A tryptophan on one helix of the target, an EthD domain-containing protein, marks a site that extends across further helices to a strand. The binder is a 69-residue minibinder. All structures and outcomes described here are computed, and none has been checked by experiment.

Target sequence: MPATSPARPSSATEARSSAYDDRTRSHRTWRDGDDTMIRLITLLKRKPGTTHEEFLRYWFDVHGPLIANSSAADYVTRYEQHPTAWPPAGSLDDEPEWDGVTIQEFESVESFWAHTAEADFPAMQADIERFLDPTALQWTLTEAPNVVVDRP

Starting binder sequence: GLTTEEYLKALELFVFQIFKNGYSEQAVKILEKYVEKIAGEKDPELYKKLKKKAEELIKKYEKEEKEKR

The two are predicted to dock like this:
């Protein structure tokens, strides 16, 4: 089954229902106490000449599982794929510059660098070129978030 | 597994990302560990090629950083 529907939520107040259906309710429970996680936040731009929908299909159905089955992913405690909120069909709005964001959690900066030395990390780097523009990749490592608003 | 050319291309991307994201001061150390883990004793010919390529790229990007204002 090469084509599965991308699990992109609509942009609306109701879009947060998927996070609500998650039994961990991660934003409320794992943010309590000592959050010492390092987060890799990466901005993704699709490969030139491809569509946003083609990007989502490869990202979710091919690249994601490749990462999940790698030794390098053993260093990652949580890996999220965040598709960019996209204008609806027929919209006059310009397309967003970025097609998506990944957020990956590591126990430390040392763990982040260690995963880049795993034997299968180069294969995952090579897969990026199949669906992304590698010259447009931007990323940063962030420390624990400072929560400013946390409403139910 | 990857071919030698695929490993070299993956290394090029990795070096680029290290310098792009401001880790140039640590680049030599990071890349030595990377190349050793990937090839090390198990593939001496690949190790030589990756190490040589990493050194060339590091010199290239260090020169480009010095020429900025």
């Amino acid at each position: 089954m090469p084509a599965t529907s991308p699990a992109r939520p609509s942009s609306a107040t109701e879009a947060r229902s998927s996070a609500y259906d998650d039994r961990t309710r991660s934003h409320r429970t794992w943010r309590d106490g000592d959050d010492t996680m390092i987060r890799l936040i990466t901005l993704l731009k699709r490969k030139p000449g491809t569509t946003h929908e083609e990007f989502l299909r490869y990202w979710f159905d091919v690249h994601g599982p490749l990462i999940a089955n790698s030794s390098a992913a053993d260093y990652v405690t949580r890996y999220e794929q965040h598709p960019t909120a996209w204008p609806p069909a027929g919209s006059l709005d310009d397309e967003p510059e970025w097609d998506g964001v990944t957020i990956q959690e590591f126990e430390s900066v040392e763990s982040f660098w260690a995963h880049t030395a795993e034997a299968d990390f180069p294969a995952m780097q090579a897969d990026i070129e199949r669906f992304l523009d590698p010259t447009a990749l931007q990323w940063t490592l962030t420390e624990a978030p400072n929560v400013v608003v946390d409403r139910p | 597994g990857l071919t030698t050319e695929e490993y070299l291309k993956a290394l090029e991307l990795f070096v680029f990302q290290i310098f792009k994201n401001g880790y140039s001061e640590q680049a030599v150390k990071i890349l030595e560990k990377y190349v050793e883990k990937i090839a090390g004793e198990k593939d001496p010919e690949l190790y030589k090629k990756l190490k040589k390529k990493a050194e060339e790229l590091i010199k290239k990007y260090e020169k480009e950083e010095k020429e900025k204002r």

The binder's first two helices face this tryptophan, Trp113, along with target Phe121, Pro122 and the stretch from Thr135 to Trp139. Each variant is made from and compared with the baseline, the best design so far.

## Variant 1: Q17M

With Q17M, the binder is predicted to hold the target more loosely. Gln17, on binder helix 1, rests against target Leu137, whereas the methionine variant cannot be placed reliably. Methionine has similar reach but lacks the amide, so polarity may matter here.

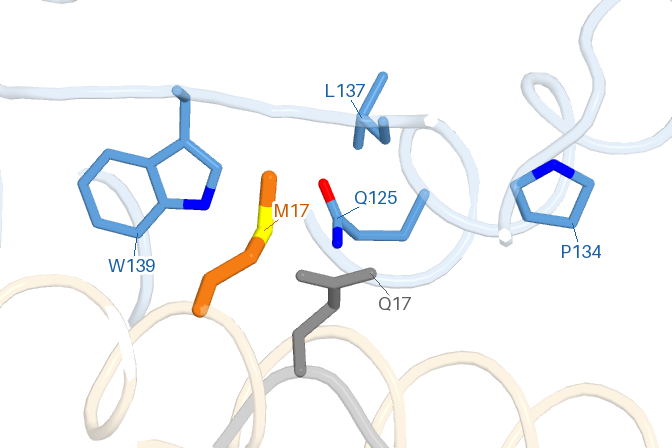
Q17M near target Gln125, Pro134, Leu137 and Trp139, with the old side chain gray, the new one orange and target residues blue. Dashes in these pictures mark polar contacts in a single prediction; the description keeps to bonds found in a majority of the models.

## Variant 2: L2W/Y34M

Predicted binding with L2W/Y34M worsens sharply. Leu2, in the binder's opening loop, contacts target Pro122 and Ala123, while Tyr34 on helix 2 meets target Phe121 and Pro122. The variant has no dependable binding geometry. Added bulk at position 2 or the lost ring at 34 could be responsible.

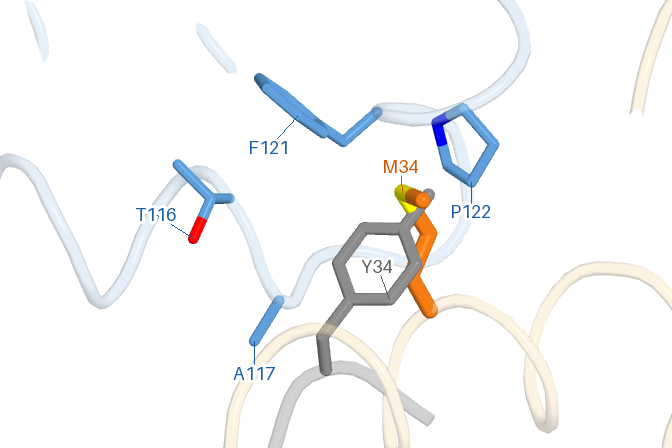
Y34M with target Thr116, Ala117, Phe121 and Pro122.

## Variant 3: L2F/K20R

Variant L2F/K20R shows a loss in computed affinity. Lys20 on binder helix 1 hydrogen-bonds to the target backbone at Thr135 and Leu137, but the new contacts are uncertain. Arginine's broader tip may fit that backbone poorly, or phenylalanine may crowd the surface that binder Leu2 covers.

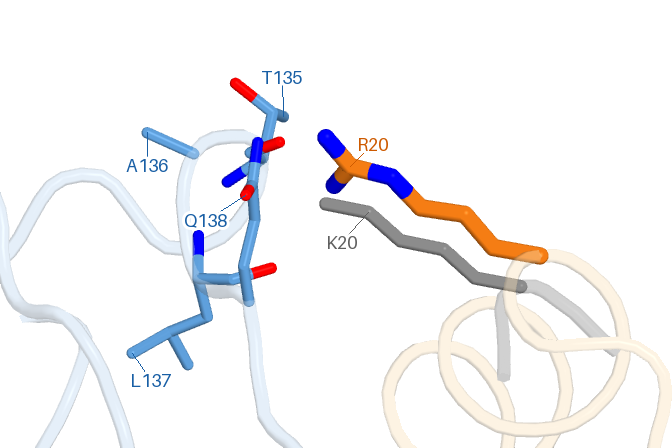
K20R laid onto the earlier design's pose, with target Thr135, Ala136, Leu137 and Gln138.

## Variant 4: Q17I

The predicted effect of Q17I is a reduction in binding. No reliable placement shows whether isoleucine keeps glutamine's contact with target Leu137. Both flexible and branched hydrophobic replacements fare worse, suggesting that the amide offers more than packing.

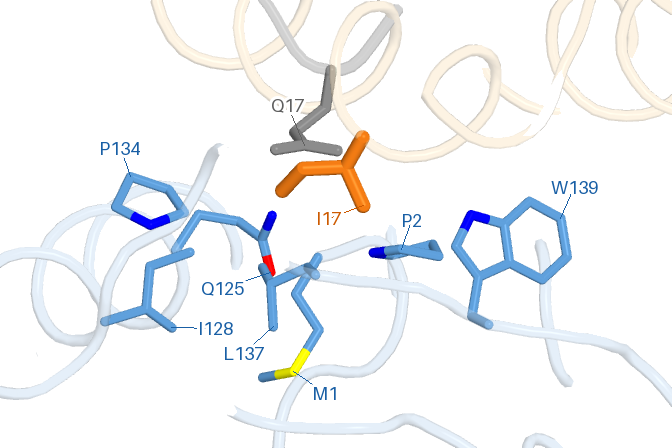
Q17I near target Gln125, Ile128, Pro134, Leu137 and Trp139.

## Variant 5: I18H

With I18H, the binder is expected to bind less tightly. Ile18 on helix 1 lies against target Trp113, and the histidine variant's position is unresolved. The indole ring probably prefers an aliphatic neighbor to a polar imidazole, which is costlier to remove from water.

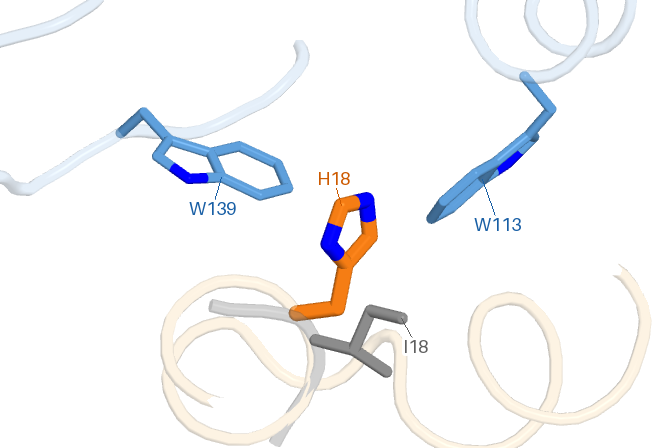
I18H with target Trp113 and Trp139.

## Variant 6: Q26V/K68R

Modelled binding with Q26V/K68R improves. On binder helix 2, Gln26 has no persistent target contact, while Val26 just grazes target Trp113. Position 68 on helix 3 makes no lasting contact with either side chain. A more hydrophobic setting for the tryptophan may help, although neither mutation is tested alone. Both enter the baseline.

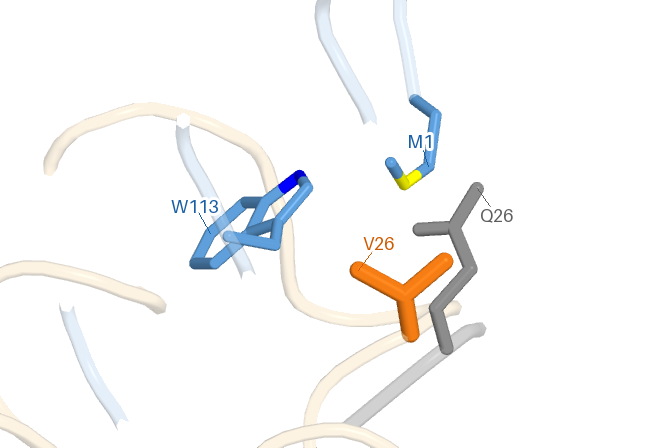
Q26V with target Met1 and Trp113.

## Variant 7: I30V

Variant I30V gives a gain in predicted affinity. Both isoleucine and valine at this helix 2 position contact target Trp113, and binder Val26 now settles against the same ring. Trimming one carbon while staying hydrophobic may let the helix seat more closely. The mutation is carried forward.

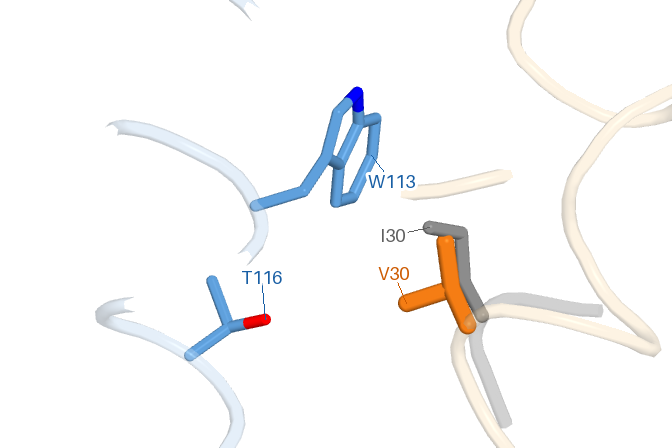
I30V with target Trp113 and Thr116.

## Variant 8: Y34R

Judged against the baseline, the computed effect of Y34R is a large reduction in binding. Binder Tyr34 sits against target Phe121 and Pro122, and the arginine variant finds no well-defined position. Aromatic rings pack well against phenylalanine and proline, so a flexible, charged chain is probably a poor substitute.

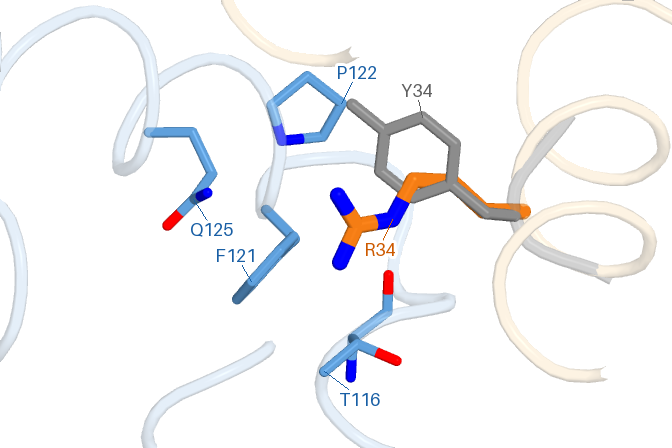
Y34R laid onto the earlier design's pose, with target Thr116, Phe121, Pro122 and Gln125.

## Variant 9: I38T

With I38T, the binder is predicted to hold the target more tightly. Ile38 on helix 2 touches target Pro122, and the smaller, more polar threonine does too, so the contacts do not explain the gain. Thr38 joins the baseline.

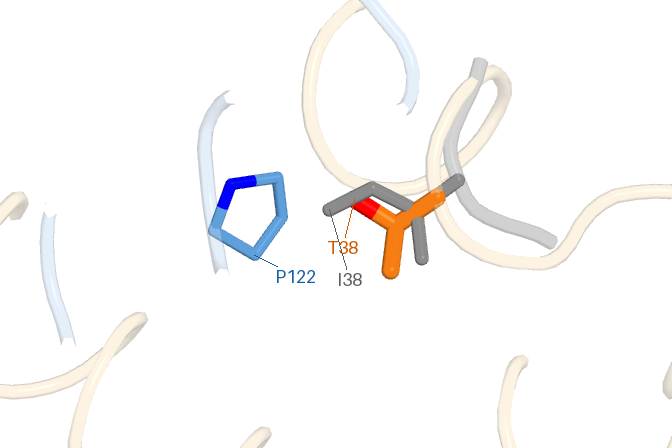
I38T with target Pro122.

## Variant 10: E6R

Predicted binding with E6R worsens. Glu6 on binder helix 1 has no consistent target contact. Arginine gains a hydrogen bond to the backbone of target Ala126 but approaches the positively charged target Arg130, and binder Leu2 loses the contact with Ala126 that it has in the baseline. Repulsion and lost packing plausibly outweigh the new bond.

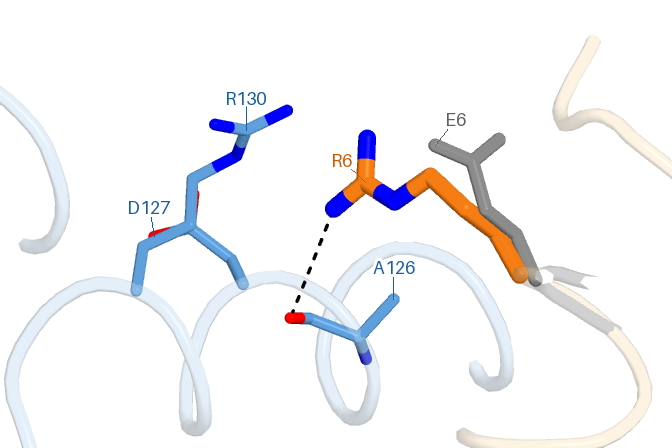
E6R with target Ala126, Asp127 and Arg130.

## Variant 11: L2Q

Variant L2Q shows a large loss in modelled affinity. Binder Leu2 spans target Pro122, Ala123 and Ala126, whereas glutamine retains only Ala123. These small nonpolar side chains offer an amide no hydrogen-bonding partner, which likely explains the preference for leucine.

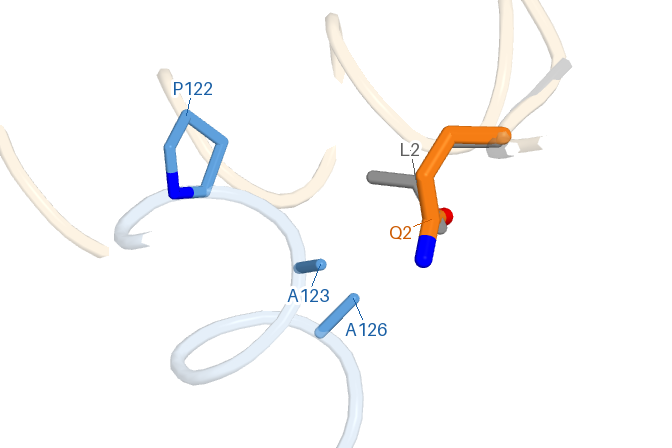
L2Q with target Pro122, Ala123 and Ala126.

## Variant 12: F14V/K37R

The expected effect of F14V/K37R is a steep reduction in binding. Phe14 on binder helix 1 contacts target Thr116 and Phe121, and Lys37 on helix 2 contacts target Ala117. The variant cannot be positioned with confidence. Replacing the ring with valine may leave a gap, though the conservative lysine replacement could also contribute.

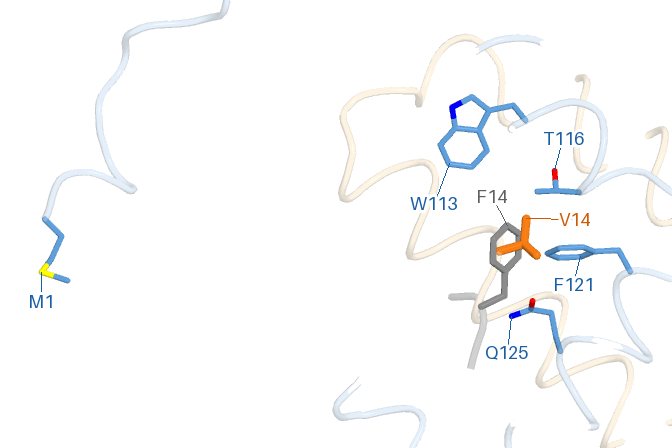
F14V near target Trp113, Thr116, Phe121 and Gln125.

## Variant 13: V30S

With V30S, the binder is predicted to bind far more loosely. Binder Val30 leans on target Trp113, while the serine variant's contacts are undetermined. Taken with I30V, this suggests that a smaller side chain helps only while enough hydrophobic surface remains to cover the indole.

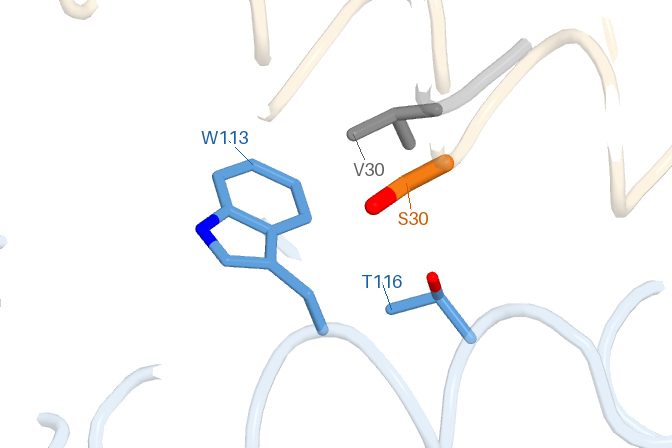
V30S laid onto the earlier design's pose, with target Trp113 and Thr116.

## Variant 14: F14V/Y23L

Computed binding with F14V/Y23L worsens greatly. The binder loses both the Phe14 ring beside target Thr116 and Phe121 and the Tyr23 ring on helix 2, which bridges target Trp113 and Trp139. No trustworthy arrangement emerges. F14V is common to two large losses, which casts suspicion on it, but it is never isolated.

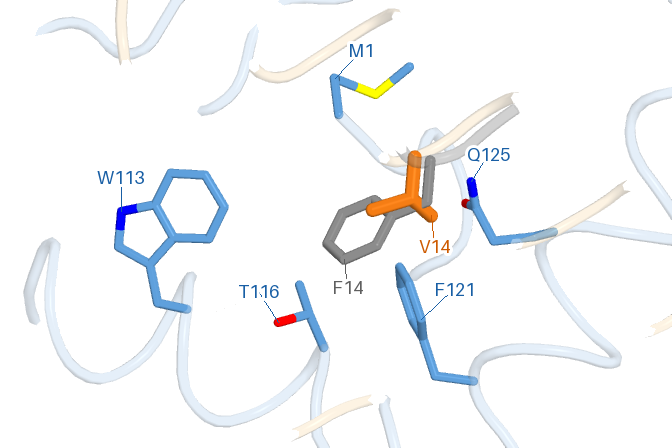
F14V laid onto the earlier design's pose, near target Trp113, Thr116, Phe121 and Gln125.

## Variant 15: N21P

Variant N21P gives a large loss in predicted affinity. Asn21 on binder helix 1 rests against target Trp139 and hydrogen-bonds to its backbone, whereas the proline variant has no reliable placement. Proline cannot form that side-chain bond and may also distort the helix.

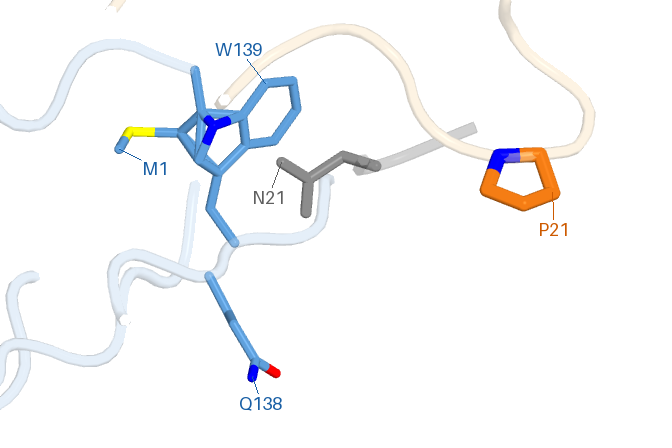
N21P laid onto the earlier design's pose, near target Gln138 and Trp139.

## Variant 16: F14Y/K53R

Relative to the baseline, the modelled effect of F14Y/K53R is a large reduction in binding. Binder Tyr14 keeps the contacts with target Thr116 and Phe121 and adds a hydrogen bond to Thr116. Position 53 on helix 3 has no stable target contact before or after. The contacts do not account for the loss; burying the hydroxyl may be costly, but K53R cannot be excluded.

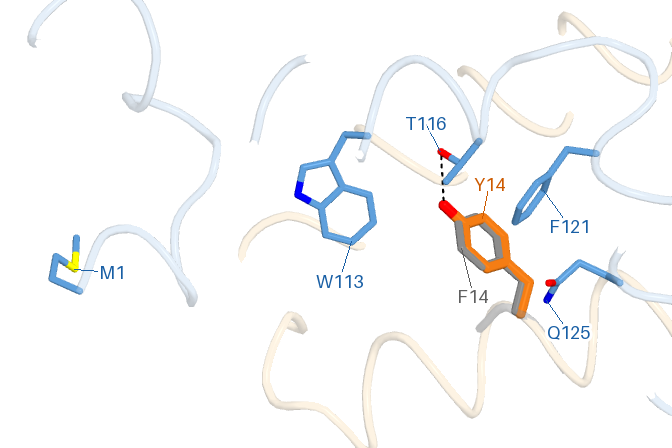
F14Y near target Trp113, Thr116, Phe121 and Gln125.

## Final design

The best design carries Q26V/I30V/I38T/K68R and is predicted to bind far better than the starting binder, with a confidently modelled interface.

Final binder sequence: GLTTEEYLKALELFVFQIFKNGYSEVAVKVLEKYVEKTAGEKDPELYKKLKKKAEELIKKYEKEEKERR

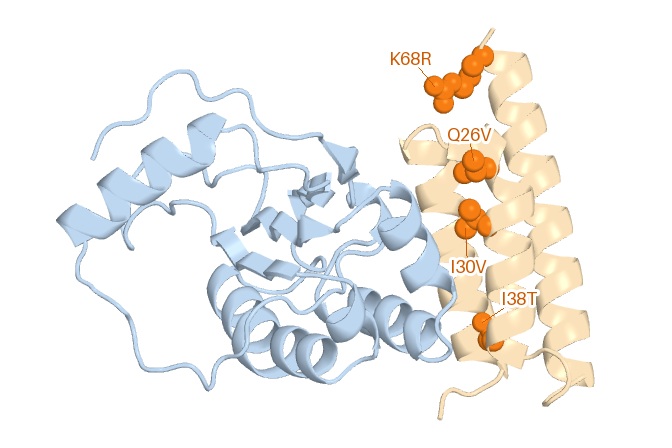
The final complex, with the target pale blue, the binder pale orange and side chains that differ from the start as orange spheres.

## What the predictions favor

Around target Trp113, the predictions favor a close hydrophobic fit from binder Ile18, Tyr23, Val26 and Val30, with valine preferred to both isoleucine and serine at position 30. They favor keeping the rings of binder Phe14 and Tyr34 against target Phe121, and binder Leu2 across target Pro122, Ala123 and Ala126. At binder position 38, threonine is preferred to isoleucine.

Along the target stretch from Pro134 to Trp139, polar side chains are favored. In the final model, binder Gln17 hydrogen-bonds to target Trp139 and to the backbone of Pro134 and Leu137, while binder Lys20 and Asn21 bond to the backbone of target Thr135 and Trp139, respectively. Binder Lys9 adds a salt bridge to target Glu129, although no variant probes it.

The predictions argue against polar replacements at binder positions 2, 18 and 30, hydrophobic ones at 17, proline at 21, and arginine at 34 or at 6, near target Arg130. On the weaker evidence of paired mutations, they also discourage enlarging binder Leu2 and either shrinking Phe14 or adding a hydroxyl to it.